Designing an antibody Fv against an archaeal HMA domain-containing protein

Target, the HMA domain-containing protein from Euryarchaeota archaeon: MTTEHVLEVVGMTCGGCSARLQRVFMEKSGIISAEVDHEHGRAIIHADDSVTAHDIMEIVQSTGFDVK

Starting Fv and first template, numbered sequentially along each chain: VH: EVQLQQSGAELVKPGASVKLSCTASGFTFTSRSMHWVKQRPEQGLEWIGRINPSDGFTRYDPKFQGKATITADTSSNSAYLQVSSLTSEDTAVYYCARDDEEIYGMAYWGQGTSVTVSS VL: DIQMTQTTSSLSASLGDRVTISCRASQDVDDDLNWYQQKPDGTVKLLIYYADNLASGVPSRFSGSGSGTDYSLTISNLEQEDVATYFCQQEDGGKTTFGGGTKLEIK

A model of the two together, with the target as the first chain:
């Protein structure tokens, strides 16, 4: 069963930022897809139910970005 | 200094399996993914798959699903590629590669391991 | 699945020339396009990341350009050491695809 997480991400200032964030997500077990839009500061993550919102926030913060 | 050292050349028979190794030094082994790439004689590069060494999570190109198995051993800082049910199509040079710390691309490459499958 | 096409499989040029190698993606890759150099001895190195950023230690005569589906690698003032095969590469959804490669020779 999958859960959709929609995040407002602060600090993505370039096209490379969104690609890097997606790459970090796609390395993690339980992440099915990650759609990252640096222009609107938005990430849409589909993940297994075992992945919590806290897990998602920690992944974003580990890359040097923040969540509103 | 970052280095990826691959195991030596292999000569193997059809139907067998082979397990190749790639030992990393000069960086935190678990911090970024390791990749395996295949190159048949006079051909281009084919991505096989990747592993996150911190938890063993893998992703594969569909062409290699069920054919290749990627593992990692954090105690020896090594990644492995096992190729099963070998045929002449598996004769190739196999490279390991590692992402840079900023995840821009595969910045570090091993020297390649030649695998020859002969009847 | 994203397919990467390098329509020119081999290219001959003279020392000092300016050479452009093309790569086309089957869909927009949003500048997430890298270039790799493979020397004749098999040595592979990253040249360009994110379409136009030079990797560490890469000479400034290499440059990348393009957007959307169409990307190029340019080598100015061609030198003998640039004899190699050049591959474009993209990553999407945690999976990687290389182009077929363009072999560059000096005539």
């Amino acid at each position: 069963m999958t859960t959709e997480h929609v995040l407002e991400v602060v600090g993505m200032t370039c096209g490379g930022c969104s690609a890097r964030l997606q790459r970090v997500f796609m390395e993690k077990s339980g992440i099915i897809s990650a759609e990252v839009d640096h222009e609107h500061g938005r990430a849409i993550i589909h993940a297994d139910d075992s992945v919590t919102a806290h897990d998602i926030m920690e992944i974003v913060q580990s890359t040097g970005f923040d969540v509103k | 200094e970052v280095q990826l050292q691959q195991s030596g050349a292999e000569l193997v028979k059809p139907g067998a399996s082979v397990k190749l190794s790639c030992t990393a030094s000069g960086f935190t082994f678990t911090s970024r993914s390791m990749h395996w790439v295949k190159q048949r004689p006079e051909q281009g590069l084919e991505w096989i798959g990747r592993i996150n060494p911190s938890d063993g999570f893998t992703r594969y190109d569909p062409k290699f699903q069920g054919k290749a198995t990627i593992t990692a051993d954090t105690s020896s800082n090594s990644a492995y590629l096992q190729v099963s049910s070998l045929t002449s199509e598996d004769t190739a040079v196999y490279y390991c590669a590692r992402d840079d710390e900023e995840i821009y691309g595969m910045a570090y490459w091993g020297q390649g391991t030649s695998v020859t499958v002969s009847s | 699945d994203i397919q990467m096409t390098q329509t020119t499989s081999s290219l001959s040029a003279s020392l000092g020339d300016r050479v452009t190698i093309s790569c086309r993606a089957s869909q927009d890759v949003d500048d997430d396009l890298n270039w790799y150099q493979q020397k004749p001895d098999g040595t592979v190195k990253l040249l360009i990341y994110y379409a136009d950023n030079l990797a560490s230690g890469v000479p400034s005569r290499f440059s990348g350009s393009g957007s959307g589906t169409d990307y190029s690698l340019t080598i100015s003032n061609l030198e003998q050491e640039d004899v190699a095969t050049y591959f474009c590469q993209q990553e999407d959804g945690g999976k990687t695809t290389f182009g077929g490669g363009t072999k560059l020779e000096i005539k």

All structures and binding effects here are computed, and only experiments could confirm them.

Variant 1. Light Asp92 to Ala, in CDR-L3, is predicted to weaken binding. The aspartate only grazes target Gln22, yet with alanine the antibody cannot be placed reliably. So faint a contact does not explain the loss, and the template is unchanged.

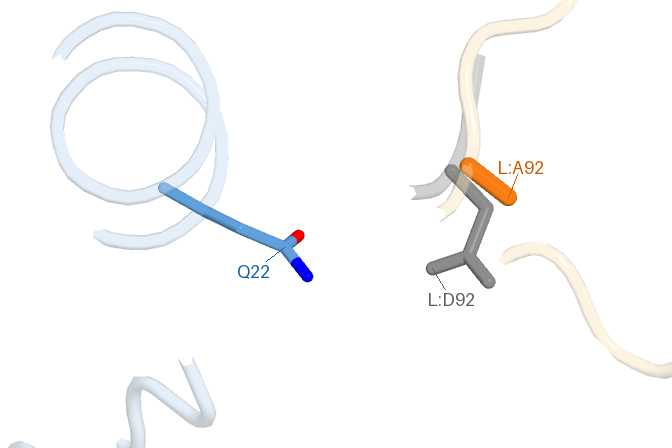
Light Asp92 to Ala beside target Gln22, with the old side chain gray, the new one orange and target residues blue. The close-ups each come from a single predicted structure, whose polar contacts are dashed; a bond that most other predictions lack is treated as absent in the text.

Variant 2. Heavy Ser33 to Lys, heavy Ile103 to Lys and light Asp92 to Tyr are together predicted to destabilize the complex. In the template, heavy Ser33 hydrogen-bonds to target Glu27, while Ile103 rests against target Arg23 and Val24 and bonds to Arg23 through its backbone. Lysine at 103 might be repelled by that arginine, but the variant's pose is uncertain and no single replacement can be blamed.

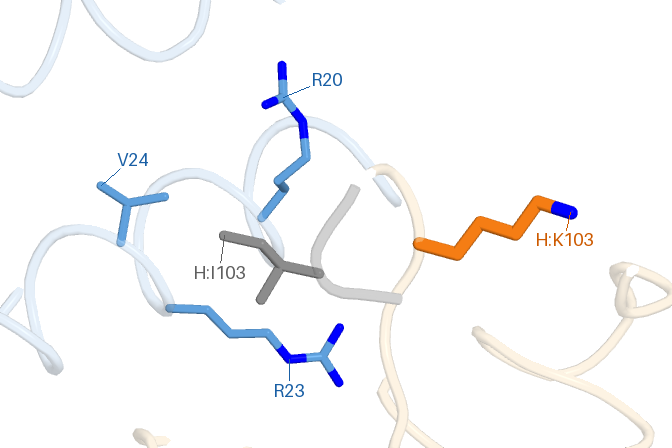
Heavy Ile103 to Lys near target Arg20, Arg23 and Val24, with the variant laid onto the template's pose.

Variant 3. Light Asp30 to Ser, in CDR-L1, is predicted to be tolerated, with essentially no change. Aspartate brushes target Ser18, and serine makes no lasting contact. The charge seems to contribute little at this stage, and the template keeps Asp30.

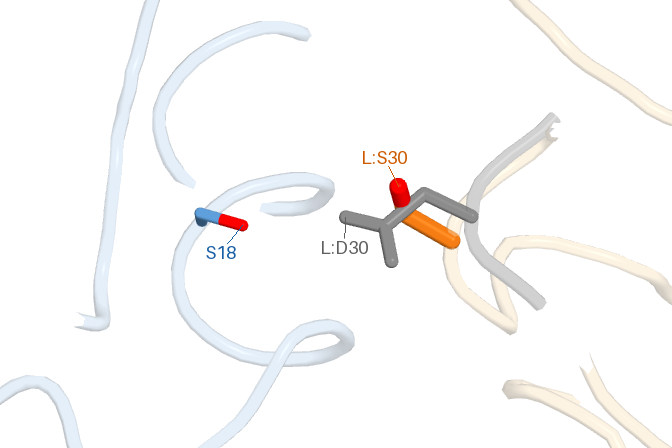
Light Asp30 to Ser near target Ser18.

Variant 4. With heavy Ser33 to Asn, in CDR-H1, the modelled interaction gets weaker. Serine's hydrogen bond to target Glu27 gives way to a complex with no dependable orientation. Asparagine can also donate hydrogen bonds, so the difficulty may be size, which would fit the longer lysine too. Serine stays.

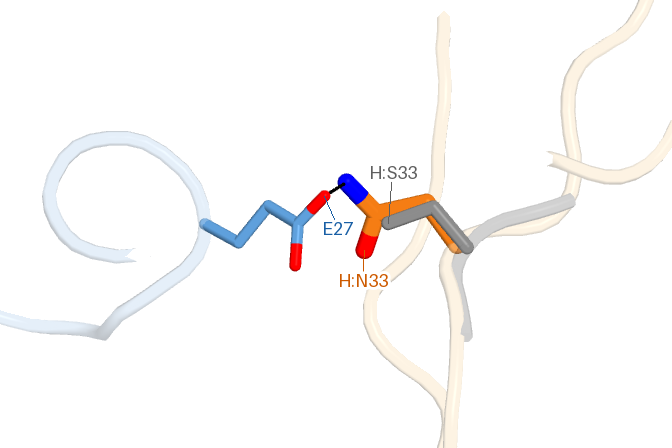
Heavy Ser33 to Asn beside target Glu27.

Variant 5. Light Gly93 to Met, in CDR-L3, is predicted to bind more tightly. Glycine merely skims target Gln22 and Met26. Methionine lies against both, reaches Ser33 and Ala34 on a target strand, and forms a backbone hydrogen bond to Gln22. Its long, flexible side chain probably fills unused space between helix and strand. This becomes the template.

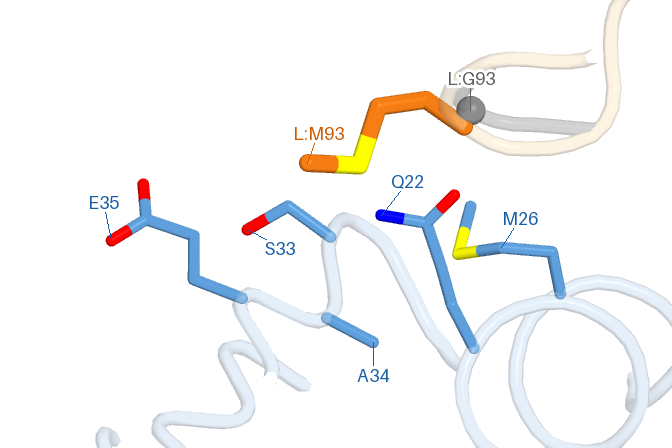
Light Gly93 to Met among target Gln22, Met26, Ser33, Ala34 and Glu35.

Variant 6. Heavy Arg59 to Tyr, in CDR-H2, is predicted to be severely damaging. Arginine hydrogen-bonds to the backbone of target Met26 and Ile31, and with tyrosine no trustworthy pose emerges. Arginine's reach and multiple donors suit exposed backbone carbonyls, a role that one hydroxyl on a rigid ring probably cannot fill. Arg59 is retained.

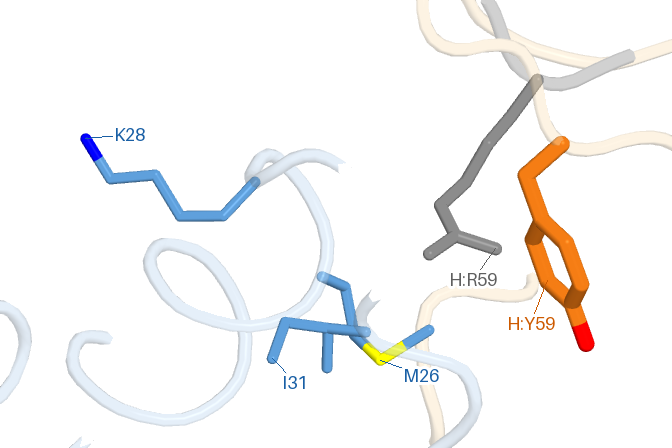
Heavy Arg59 to Tyr near target Met26, Lys28 and Ile31.

Variant 7. Combining heavy Arg59 to Ala, light Asp30 to Gln and light Met93 to Leu gives a design predicted to bind far worse. Its placement is unresolved. Alanine cannot make arginine's bonds to the target backbone, a plausible cause given variant 6. However, Met93's broad contact and Asp30's faint ones with target Gly15 and His38 are also at stake, so leucine and glutamine cannot be judged separately.

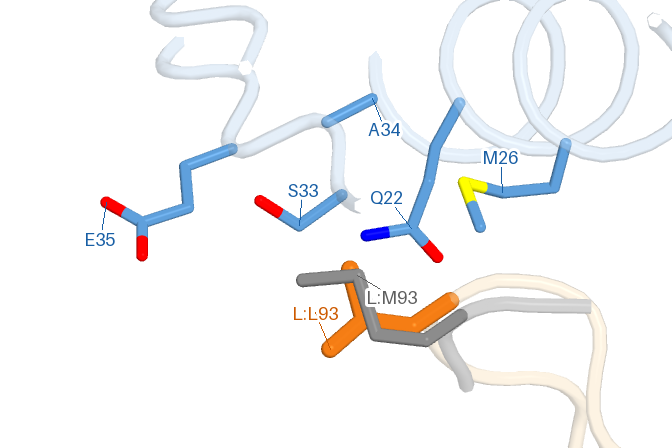
Light Met93 to Leu near target Gln22, Met26, Ser33, Ala34 and Glu35, with the variant laid onto the template's pose.

Variant 8. Heavy Gly105 to Val, in CDR-H3, is predicted to stabilize the complex. Valine, like glycine, has only marginal contact with target Arg23, but its neighbors trade roles. Heavy Ile103 loses its contacts with target Arg23 and Val24, while heavy Tyr104 settles against Arg20, Arg23 and Val24. A branched residue restricts the backbone more than glycine does, so the gain may come from reshaping the loop. Val105 joins the template.

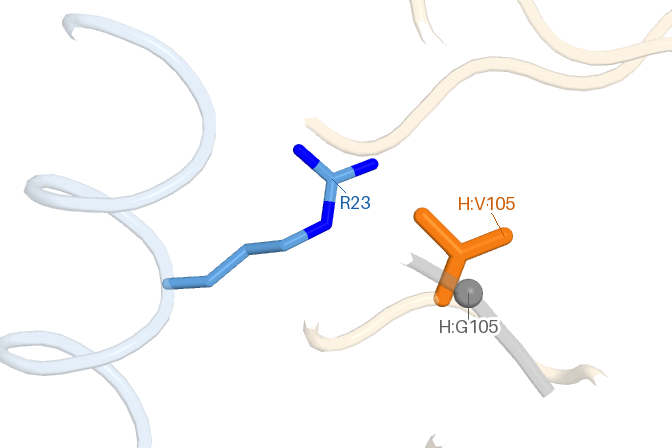
Heavy Gly105 to Val near target Arg23.

Variant 9. The modelled interaction gets stronger with heavy Tyr104 to Leu, light Val29 to Ile and light Met93 to Gln. Leucine gives up tyrosine's contact with target Glu27 but keeps those with Arg20, Arg23 and Val24, and the backbone bond to Arg23. Its hydrocarbon suits valine and the arginines' nonpolar stems. Glutamine covers less surface than methionine, but still meets target Ser33, keeps the bond to Gln22 and adds one to the backbone of Ala34. Neither residue at light 29 makes steady contact. The credit cannot be divided, and all three enter the template.

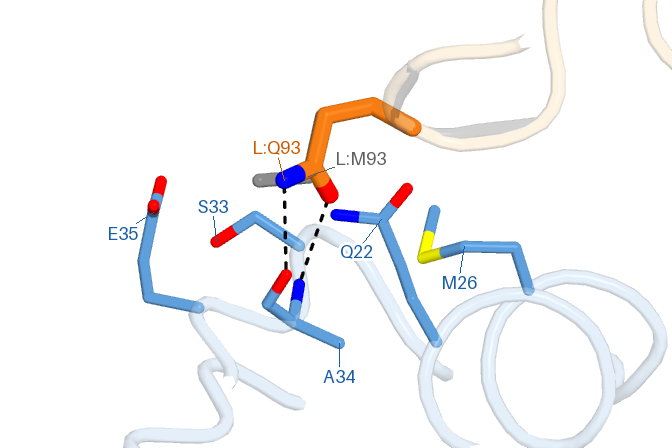
Light Met93 to Gln among target Gln22, Met26, Ser33, Ala34 and Glu35.

Variant 10. Heavy Phe57 to Tyr, light Asp30 to His and light Glu91 to Gln are jointly predicted to bind much more weakly. The antibody shifts, carrying heavy 57 from target Glu27, Lys28 and Ser29 to Gln61 and Ser62. Light Asp30, which by now hydrogen-bonds to target His38, gives way to a histidine against Arg23. Neutral Gln91 lacks glutamate's salt bridge to Arg23, and light Tyr50 also leaves that arginine. Losing the charge pair may help unseat the antibody, though this is not tested alone.

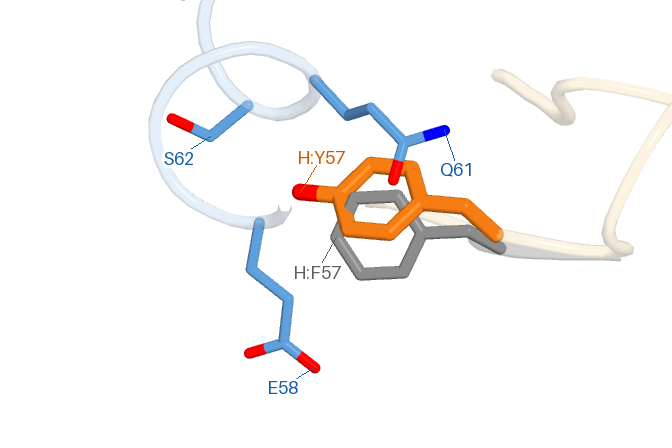
Heavy Phe57 to Tyr near target Glu58, Gln61 and Ser62, with the template laid onto the new pose.

Variant 11. A large destabilization is predicted for heavy Arg32 to Val, light Tyr50 to Lys and light Glu91 to Ala. The template's salt bridges from heavy Arg32 to target Glu27 and from light Glu91 to target Arg23 both become impossible. Lysine also displaces a ring that covers target Gly16, Ala19 and Arg23. No convincing pose is found, and any of these losses could contribute.

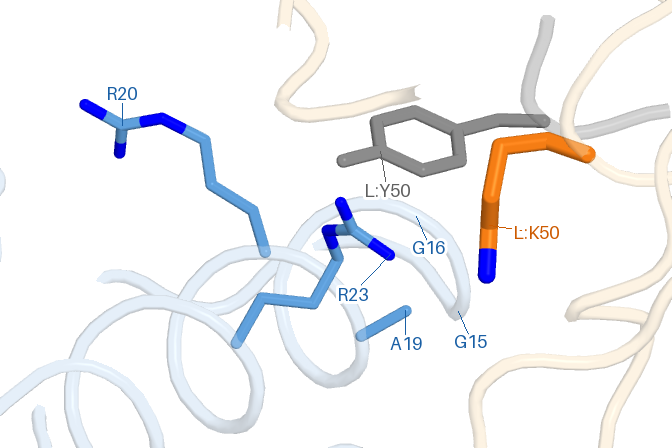
Light Tyr50 to Lys near target Gly15, Gly16, Ala19, Arg20 and Arg23.

Variant 12. Heavy Phe57 to His, light Asp30 to Ser and light Tyr50 to Trp yield a variant predicted to bind worse. Of their predecessors' partners, histidine keeps only target Ser29 and tryptophan only Gly16, suggesting that aromatic rings are not interchangeable here. Serine loses the bond to target His38. That bond was absent when serine was tolerated in variant 3, so the earlier result may no longer apply.

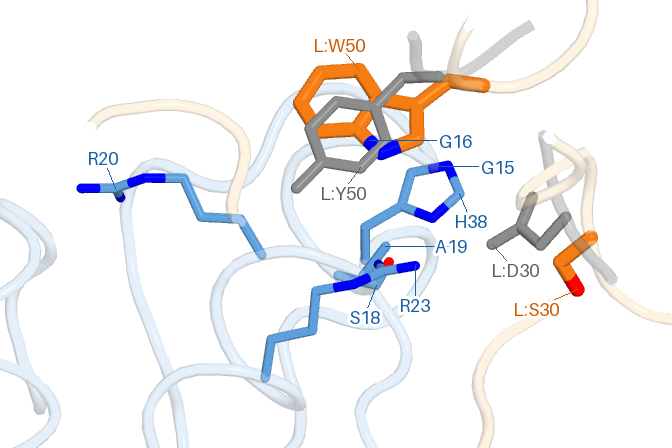
Light Tyr50 to Trp and light Asp30 to Ser near target Gly15, Gly16, Ala19, Arg23 and His38.

Variant 13. With heavy Val105 to Ala, light Tyr50 to Phe and light Gly94 to Ile, the modelled interaction gets far weaker. The pose moves: phenylalanine meets target Arg20 instead of tyrosine's partners, and neither Ala105 nor Ile94 holds a contact. Heavy Arg59 loses target Ile31, heavy Leu104 stops lying against Arg23, and light Asp30 loses His38. New bonds to the backbone of target Ser29 and Ser62 apparently do not compensate. Which replacement drives the movement is unclear.

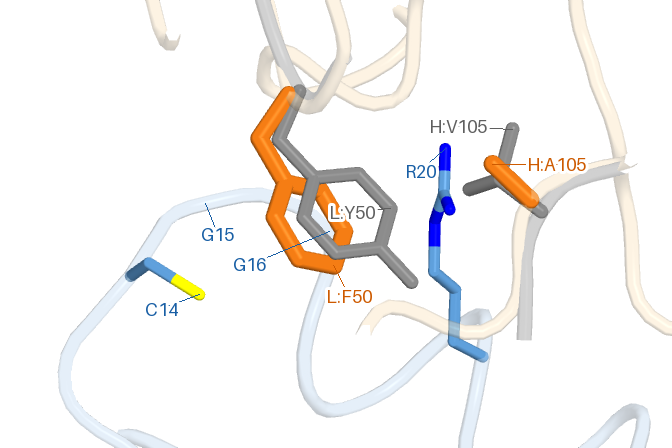
Light Tyr50 to Phe and heavy Val105 to Ala, with target Cys14, Gly15, Gly16 and Arg20 drawn and the template laid onto the new pose.

Variant 14. Heavy Asn52 to His, Phe57 to Gln and Arg59 to Ser, all in CDR-H2, are predicted to be highly damaging together. Histidine touches target Glu27 without asparagine's bond to its backbone. Glutamine only skims the stretch that phenylalanine covered, and serine makes neither of arginine's bonds. Heavy Arg50 picks up the backbone of target Met26, but this seems insufficient to replace the loop's grip.

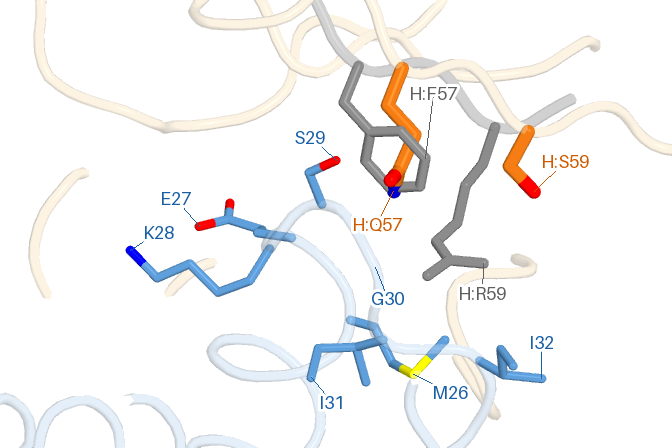
Heavy Phe57 to Gln and Arg59 to Ser beside target Met26 through Ile32.

Variant 15. Light Tyr50 to Arg, in CDR-L2, is predicted to bind more weakly. Arginine keeps target Gly16 but loses Ala19 and Arg23. Elsewhere, heavy Leu104 leaves target Val24 and heavy Arg32 nears the like-charged Arg20, although heavy Glu102 gains a backbone bond to Arg20. Tyrosine probably fits this shallow helical surface better, and added positive charge may be unwelcome near the target's arginines.

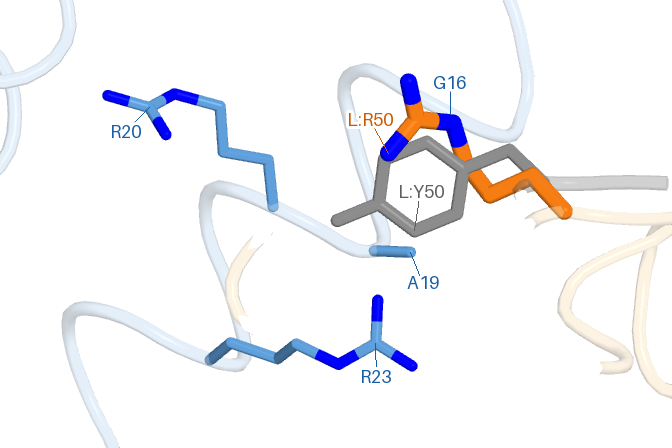
Light Tyr50 to Arg near target Gly16, Ala19, Arg20 and Arg23.

The best design overall is variant 9, which carries heavy Leu104 and Val105 and light Ile29 and Gln93. It has a confidently modelled interface and is predicted to bind far better than the starting Fv.

Final design: VH: EVQLQQSGAELVKPGASVKLSCTASGFTFTSRSMHWVKQRPEQGLEWIGRINPSDGFTRYDPKFQGKATITADTSSNSAYLQVSSLTSEDTAVYYCARDDEEILVMAYWGQGTSVTVSS VL: DIQMTQTTSSLSASLGDRVTISCRASQDIDDDLNWYQQKPDGTVKLLIYYADNLASGVPSRFSGSGSGTDYSLTISNLEQEDVATYFCQQEDQGKTTFGGGTKLEIK

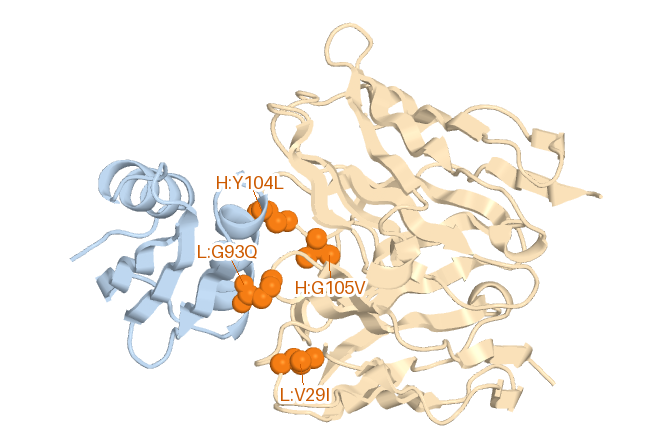
The final complex, with the target pale blue, the antibody pale orange and side chains that differ from the start as orange spheres.

The predictions favor a binder that surrounds the target helix bearing Arg23 and Glu27. Arg23 pairs with acidic side chains at light 32 and 91. Beside it, the favored residues are a tyrosine at light 50 and a hydrophobic residue at heavy 104, probably positioned by Val105. Around Glu27, the preference is for arginine at heavy 32, a small serine at heavy 33, asparagine at heavy 52 and phenylalanine at heavy 57. Heavy 59 calls for arginine's long reach to the target backbone, and light 93 for a long, flexible side chain, methionine or glutamine, extending to the target strand.

The predictions argue against replacing heavy Arg59, enlarging heavy Ser33, exchanging light Tyr50 or swapping light Asp92 for alanine, despite its minimal contact. Removing the salt bridges to Arg23 and Glu27 also looks risky, though that evidence comes only from combined replacements.